Researcher: The target is a T9SS C-terminal target domain-containing protein from Ignavibacteriales: MFIDDIELSMDVSSDVRDDVNINSFELKQNYPNPFNPSTVISYSIPQNAFVTLKVYNILGNEVSTLVNEQKAAGNYSVTFNASQLSTGIYFYTLQSGNYSETKKLILMK

The starting binder is a nanobody, numbered sequentially along its chain: QVQLVETGGGLVQPGGSLRLSCTASGFIFSRNVMTWYRQAPGKQRELVAVIDSDGSFTNYTDSVRGRFTISRDNTKNMVYLQMNSLKPEDTAVYYCNVFAQGSWGQGTQVTVSS

Co-folded model of the target and the binder:
């Protein structure tokens, strides 16, 4: 688990930073996809906020909670291990306040 | 705030068709999975159909598969439900929603009766 990467956003000088400026929430497509049994989900948080990242089956039932905590601004990754789940399509939702974004992941065992 | 406005319901005879529409706002429509639910009198709300953000994946509850078609227009922030071969058991209030969200519109009544 990564606590944060606040050092990337410390802004020693904007002219000398190599880091990407984080201007908005972003949920990236998991990689690999399709996957078996593990995949990495990457996302960005533009400011300190309470964030959830949850996985659901196609019926809308939650099957995993990957993130459920306050997060500082930064780029993040989390591993989703689906070894106990059946082959199929699942949805993952990044949510914080009024922001919500959902993408599809494909488990092929 | 998520806002959802469902339209297109009505009274129809068995075997008939209706097309429901949902106008959505207050979230990034093109980045979200959309759903239709229905609630018959005295029953819990049940999932009817789901469509992913670009429309490439759809799925349906068994009782409507082959009769209902979900679609979306990301340029208009709209989701649709084409309902063919309607049966009395399809009588319900129909709701659209953003997947995994708890906000609901007023819904649109569909009544299938002779």
């Amino acid at each position: 688990m990564f606590i944060d990467d606040i050092e990337l956003s410390m802004d020693v000088s904007s002219d000398v930073r190599d880091d990407v400026n984080i201007n908005s929430f972003e949920l990236k497509q998991n990689y690999p996809n399709p996957f078996n049994p593990s995949t990495v989900i990457s996302y960005s948080i533009p400011q300190n906020a309470f964030v959830t990242l949850k996985v659901y089956n196609i019926l809308g039932n939650e099957v995993s909670t990957l993130v459920n905590e306050q997060k500082a601004a930064g780029n993040y990754s989390v591993t989703f291990n689906a070894s106990q789940l059946s082959t199929g399509i699942y949805f993952y939702t990044l949510q914080s306040g009024n922001y919500s974004e959902t993408k599809k992941l494909i488990l092929m065992k | 705030q998520v806002q959802l406005v469902e339209t297109g319901g009505g009274l129809v005879q068995p075997g008939g068709s209706l097309r429901l529409s949902c106008t959505a706002s207050g979230f990034i429509f093109s980045r979200n999975v959309m759903t239709w639910y229905r609630q018959a009198p005295g029953k819990q709300r049940e999932l009817v159909a789901v469509i992913d953000s670009d429309g490439s994946f759809t799925n349906y509850t068994d009782s409507v598969r082959g009769r209902f078609t979900i679609s979306r227009d990301n340029t208009k922030n709209m989701v649709y439900l084409q309902m063919n071969s309607l049966k009395p058991e399809d009588t319900a209030v129909y709701y659209c929603n953003v997947f995994a969200q708890g906000s609901w519109g007023q819904g649109t009544q569909v009544t299938v009766s002779s």

What does the site look like?

Modeller: It spans the target's strand residues Y56, I89, F91, T93 and Y99 through K104, plus loop residues N57 through G60. The binder's CDR1 lies along target S100 to T102, CDR2 meets target I58, I89, F91 and K104, and CDR3 reaches target Y56, G60, F91 and S100. Every structure and binding change here is a model's prediction, not an observation.

Researcher: How does A100I, in the binder's CDR3, change predicted binding?

Modeller: It erodes it. Isoleucine rests against target Y56 just as alanine does, so the extra bulk finds no new partner. A branched side chain may fit poorly here, though the contacts alone don't explain the loss.

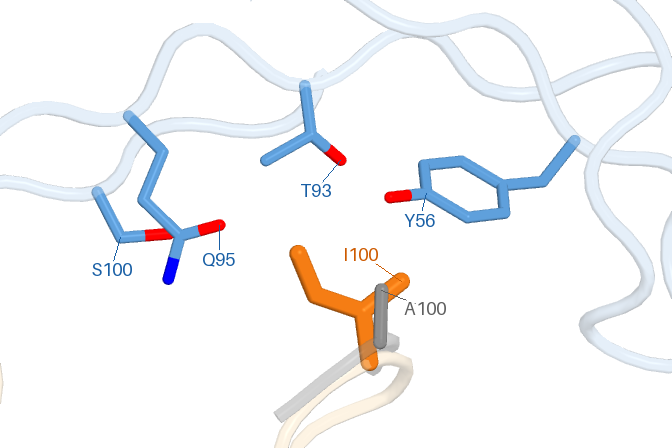
A100I near target Y56, T93, Q95 and S100, with the old side chain gray, the new one orange and target residues blue. Dashes in these pictures mark polar contacts in a single prediction; the discussion ignores those that don't recur across predictions.

Researcher: Does V33P, in CDR1, improve on the running best?

Modeller: No, predicted binding is on a par, so the starting design stays. Proline keeps valine's contacts with target F91 and T102. Binder N32 trades a hydrogen bond to the target's T102 backbone for one to S100, and binder F99 gains contact with target I58. These shifts may roughly cancel.

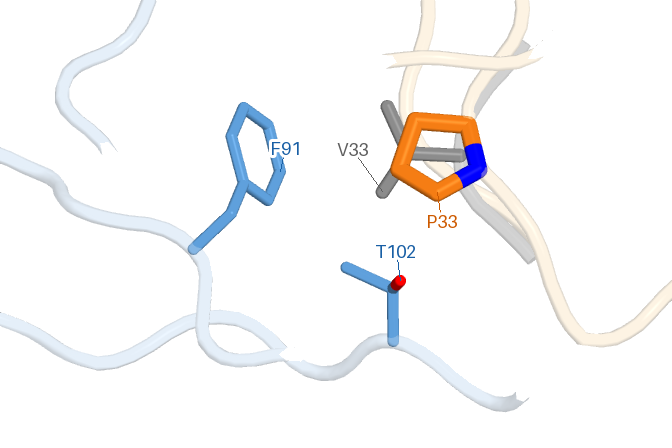
V33P with target F91 and T102.

Researcher: Should I expect F57W, in CDR2, to bind better or worse?

Modeller: Neither; it is predicted to be about the same and isn't kept. Tryptophan retains phenylalanine's contacts with target I89, F91 and K104 but misses I58. Binder N59 also leaves target I58, and binder N32 loses its bond to the target's T102 backbone. The larger ring seems tolerated, without a net gain.

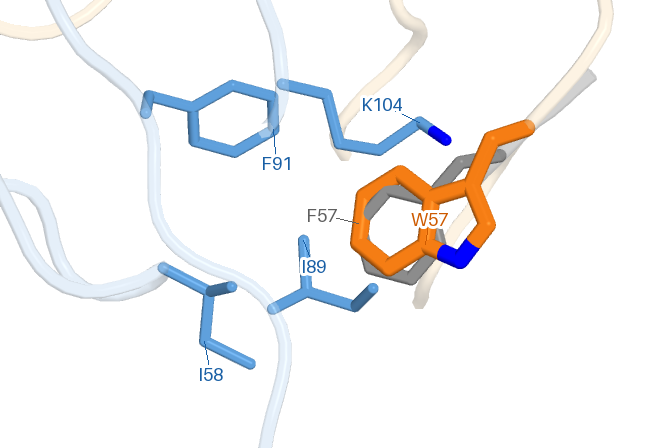
F57W among target I58, I89, F91 and K104.

Researcher: What does R31H+A100L do?

Modeller: It weakens predicted binding. In CDR1, binder R31 has a salt bridge to target E101 and a backbone-to-backbone hydrogen bond with target T102. Histidine still touches and hydrogen-bonds to E101 but loses both those links. Leucine at 100 adds target G60 to its Y56 contact. Either edit could be responsible.

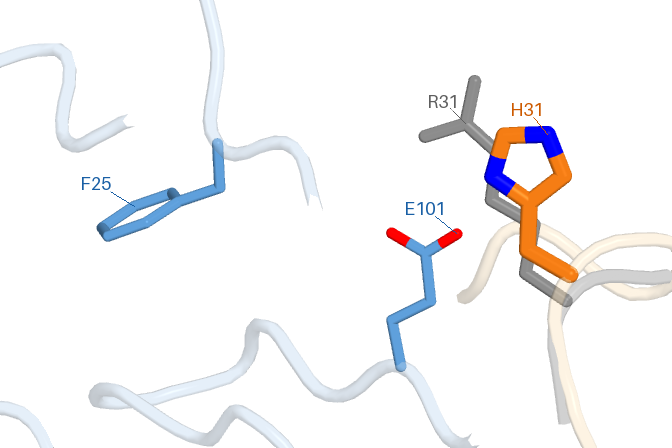
R31H with target F25 and E101.

Researcher: Is R31T+F57L an improvement on the running best?

Modeller: No, predicted binding declines sharply, and the model cannot place this binder with confidence, so there are no new contacts to read. The edits remove the arginine that pairs with target E101 and the ring that covers target I58, I89, F91 and K104. Losing both may leave too little to anchor it.

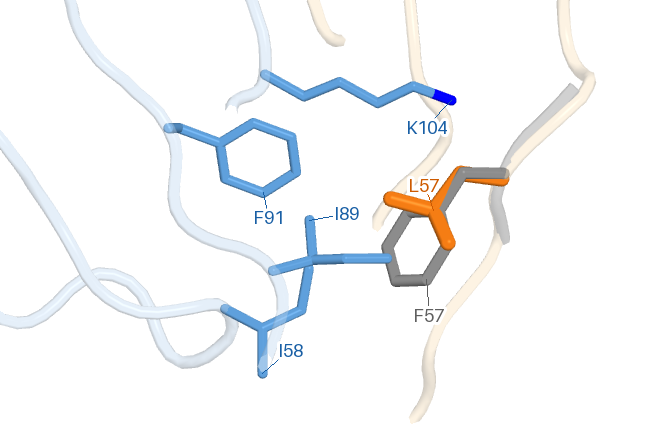
F57L with target I58, I89, F91 and K104.

Researcher: Is R31L+D52Y+G102S expected to bind better or worse?

Modeller: Better; predicted binding improves, and this becomes the running best. Binder L31 gives up the salt bridge but still lies against target E101 and keeps the backbone bond with T102. In CDR2, Y52 replaces aspartate's salt bridge to target K104 with contacts across F91, K103 and K104, plus a hydrogen bond to the K104 backbone. Binder N32 gains contact and a hydrogen bond with target S100 while losing its T102 backbone bond. Position 102, in CDR3, has no lasting target contact before or after.

Tyrosine's broader footprint is a plausible cause, since a ring can lie along lysine's hydrocarbon stem, but the round isolates no single edit.

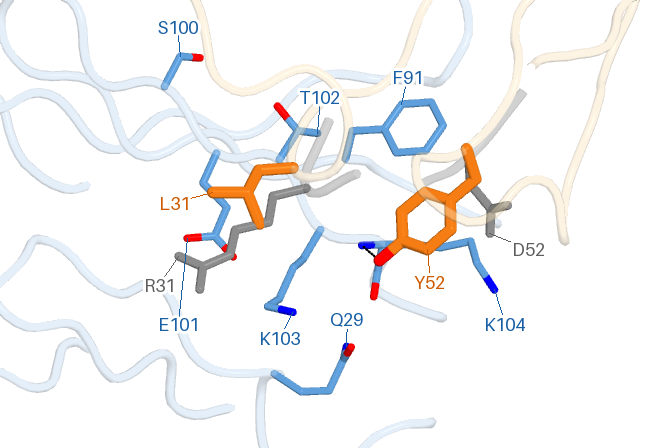
D52Y and R31L near target F91 and S100 through K104.

Researcher: How does V33P+F57W change things on this background?

Modeller: It boosts predicted binding, and both edits are carried forward. Binder P33 keeps the contacts with target F91 and T102. W57 now retains the whole patch of target I58, I89, F91 and K104, although binder N59 lets go of I58. Each edit alone is neutral in the starting design, so the gain may depend on their pairing or on the new neighbours. The contacts don't settle which.

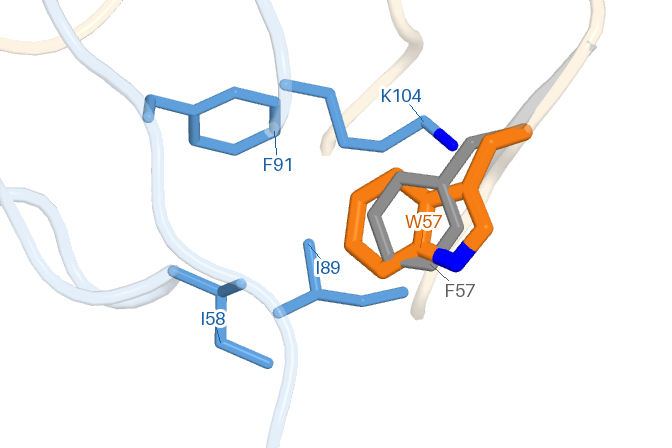
F57W against target I58, I89, F91 and K104.

Researcher: Does L31F+P33G+Y52F improve on the running best?

Modeller: No, predicted binding falls steeply. Binder F31 keeps leucine's contacts and adds target Y99, but G33 no longer holds target F91 or T102. F52 preserves the ring contacts yet lacks the hydrogen bond to the target's K104 backbone, which points to tyrosine's hydroxyl as the donor. That loss and a more flexible CDR1 could both contribute.

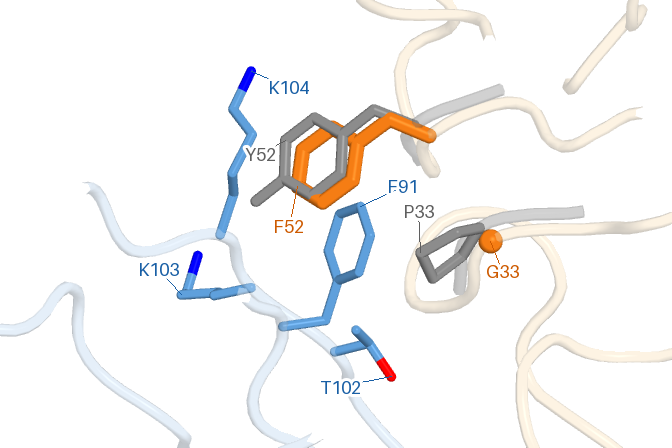
Y52F and P33G with target F91, T102, K103 and K104.

Researcher: Would L31F+N32H+P33K bind better or worse?

Modeller: Much worse, by prediction, with no reliable docked arrangement. The edits rewrite the CDR1 stretch that meets target S100 to T102. A long, charged lysine may be ill suited to proline's place beside target F91, but the blame can't be apportioned.

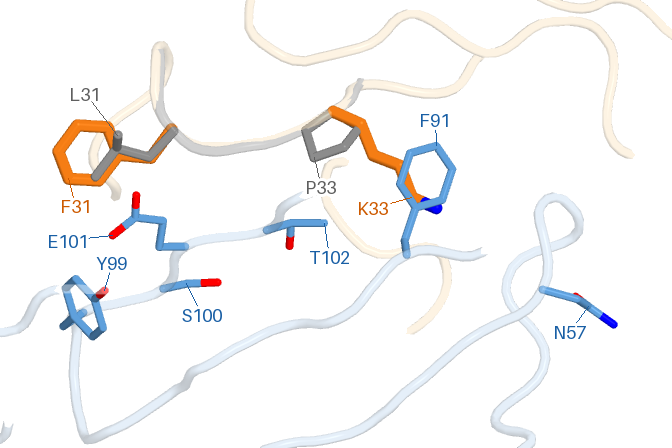
P33K and L31F laid onto the earlier design's pose, near target F91 and Y99 through T102.

Researcher: What is the effect of L31K+P33A+Y52D?

Modeller: It badly erodes predicted binding. Binder K31 forms a salt bridge with target E101, and D52 forms one with target K104. However, D52 loses tyrosine's K103 contact and backbone hydrogen bond, while A33 touches target F91 but no longer T102. Exposed charge pairs compete with water, and here they apparently cannot make up for the lost fit.

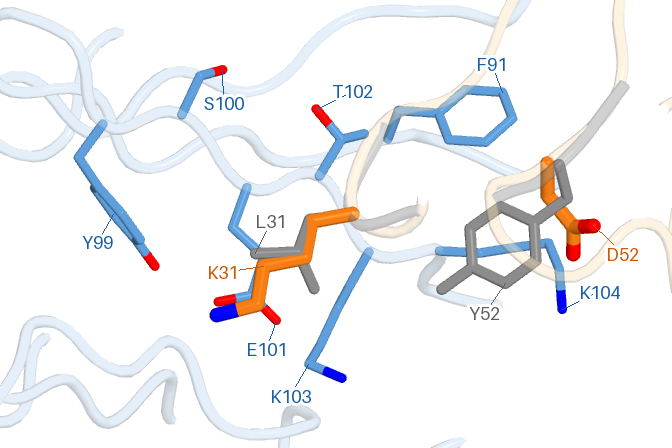
Y52D and L31K with target F91 and Y99 through K104.

Researcher: Does A100L on its own beat the running best?

Modeller: No, predicted binding declines markedly. Leucine keeps alanine's contact with target Y56 and also reaches T93, so added contact need not help. Together with the isoleucine result, this suggests there is little room for bulk here.

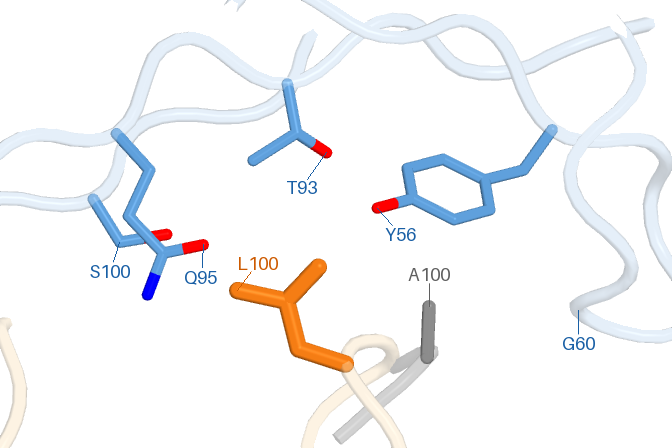
A100L near target Y56, G60, T93, Q95 and S100.

Researcher: Should I expect L31P+N32I to bind better or worse?

Modeller: Worse; predicted binding drops. Binder P31 preserves the target E101 contact and T102 backbone bond, and binder A100 picks up target G60. But I32 only grazes target S100, where asparagine hydrogen-bonds to both side chain and backbone. Isoleucine's side chain cannot make such bonds, a likely cost, though the proline may matter too.

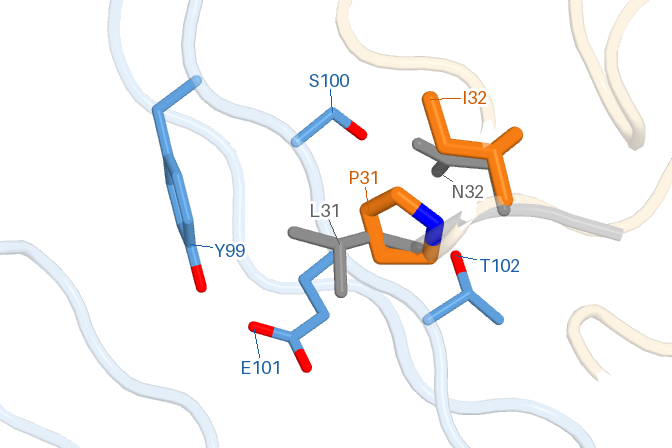
L31P and N32I along target Y99 through T102.

Researcher: How does N32R change predicted binding?

Modeller: It boosts it, making this the running best. Asparagine engages only target S100. Arginine gives up the bond to that residue's backbone but still touches and hydrogen-bonds to S100, while adding a hydrogen bond to target T102 and contact with E101. Its length and multiple donors seem to suit this polar strand. No salt bridge is modelled.

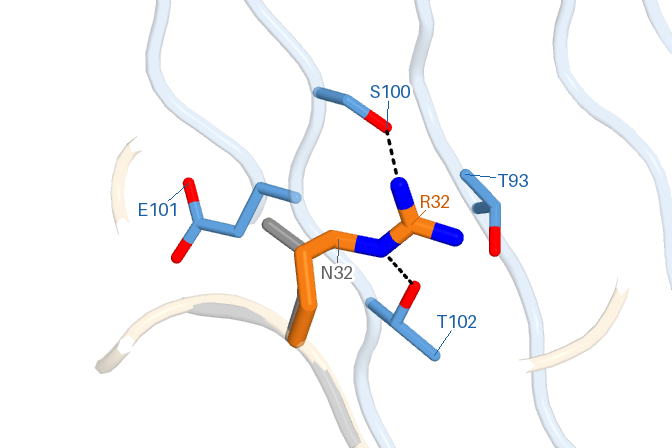
N32R with target T93, S100, E101 and T102.

Researcher: Does Y52R improve on the running best?

Modeller: No, predicted binding is far weaker, and the model finds no convincing placement. The edit removes the tyrosine that spans target F91, K103 and K104 and bonds to the backbone. It also brings a positive charge toward those lysines, which may repel it.

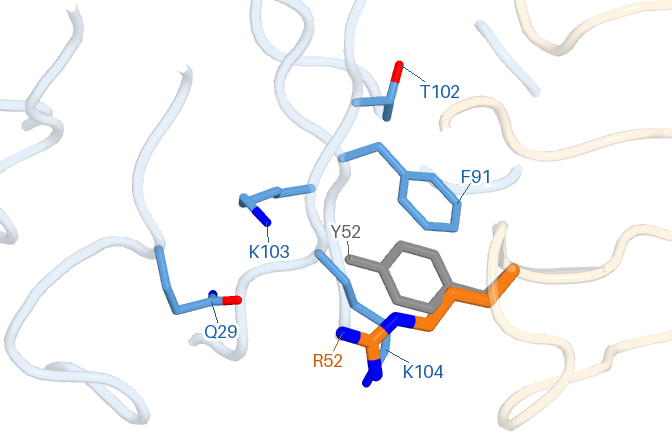
Y52R laid onto the earlier design's pose, near target Q29, F91 and T102 through K104.

Researcher: Is P33I expected to bind better or worse?

Modeller: Far worse in the prediction. Isoleucine touches target F91 and T102 as proline does, but the effects spread. Binder R32 loses its target E101 contact and T102 hydrogen bond, and the binder's framework residue L47 separates from target L59. A larger side chain here may shift how the whole binder sits.

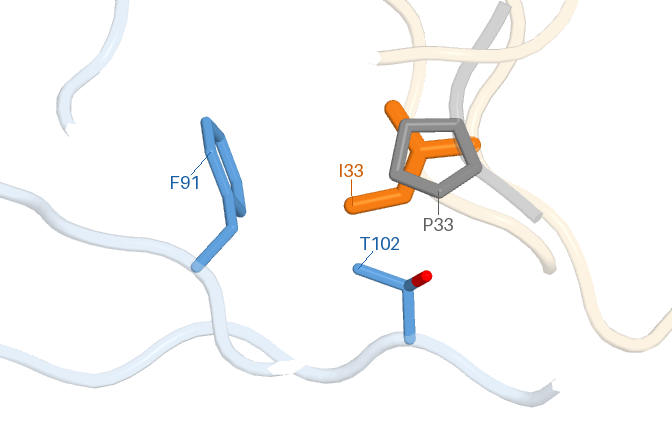
P33I with target F91 and T102.

Researcher: What does W57D do?

Modeller: It greatly weakens predicted binding. Aspartate gains a salt bridge with target K104 but abandons tryptophan's contacts with I58, I89 and F91, and binder P33 also loses target F91. A small charged group is presumably a poor cover for this hydrophobic patch.

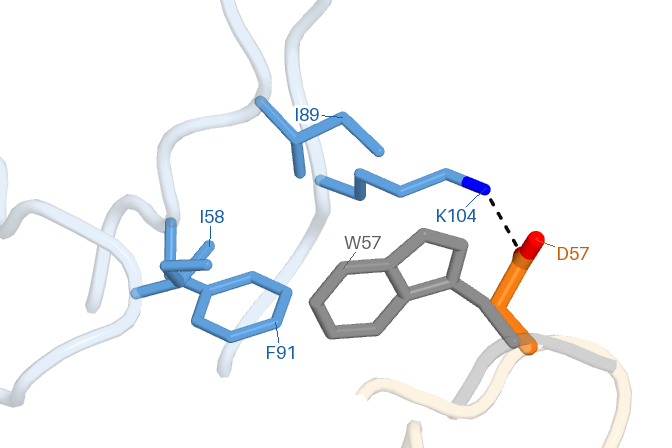
W57D with target I58, I89, F91 and K104.

Researcher: Does S53A+A100K improve on the running best?

Modeller: No, predicted binding declines steeply. In CDR2, S53 just brushes target T102, and alanine has no stable contact. Binder K100 keeps target Y56 and adds contact and a hydrogen bond with the G60 backbone, while binder N59 regains target I58. Yet binder R32 loses its target E101 contact and T102 bond, and binder L47 leaves target L59. This fits crowding at position 100, although S53A could contribute.

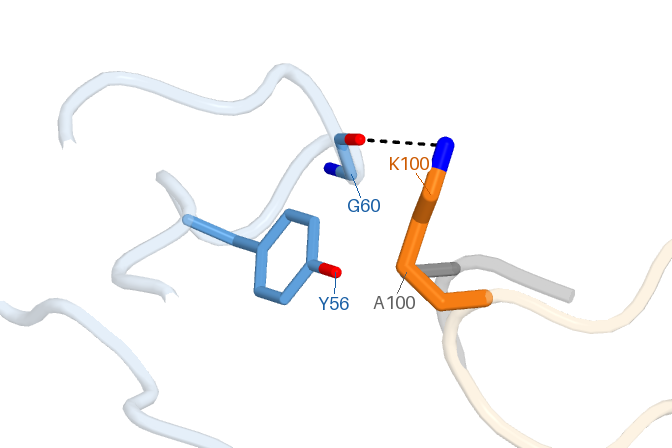
A100K with target Y56 and G60.

Researcher: Would P33L bind better or worse?

Modeller: Much worse; predicted binding drops heavily. Leucine retains proline's contacts with target F91 and T102, and binder L31 gains target Y99. But binder R32 comes off target E101, binder L47 off target L59, and binder Y52 off target F91. As with isoleucine, extra bulk seems to unseat the surrounding contacts.

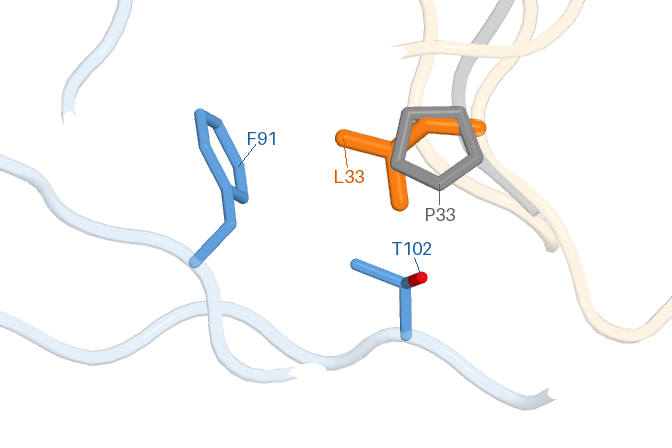
P33L with target F91 and T102.

Researcher: Which design is best overall?

Modeller: The one carrying R31L+N32R+V33P+D52Y+F57W+G102S. It has a confidently modelled interface and is predicted to bind far better than the start: QVQLVETGGGLVQPGGSLRLSCTASGFIFSLRPMTWYRQAPGKQRELVAVIYSDGSWTNYTDSVRGRFTISRDNTKNMVYLQMNSLKPEDTAVYYCNVFAQSSWGQGTQVTVSS

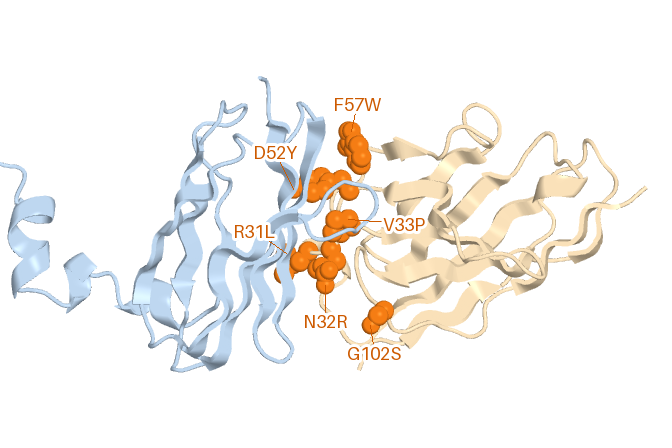
The whole final complex, with the target pale blue, the binder pale orange and side chains that differ from the start as orange spheres.

Researcher: So what does this target want from a binder?

Modeller: The predictions favor aromatic cover around target F91. Binder W57 covers target I58, I89, F91 and K104, and binder Y52 adds a ring plus a hydrogen bond to the target's K104 backbone. Binder F99 and L47, both unedited, complete the hydrophobic face around target Y56 and I58 through G60.

Along target S100 to T102, they favor a long hydrogen-bond donor, arginine, at binder position 32, and a backbone bond from position 31, where leucine serves without a salt bridge. Binder positions 33 and 100 do best when compact, with proline against target F91 and alanine against target Y56.

They argue against enlarging either of those compact residues, stripping the side chain from position 33, or trading the rings at 52 and 57 for charges, even where a salt bridge results.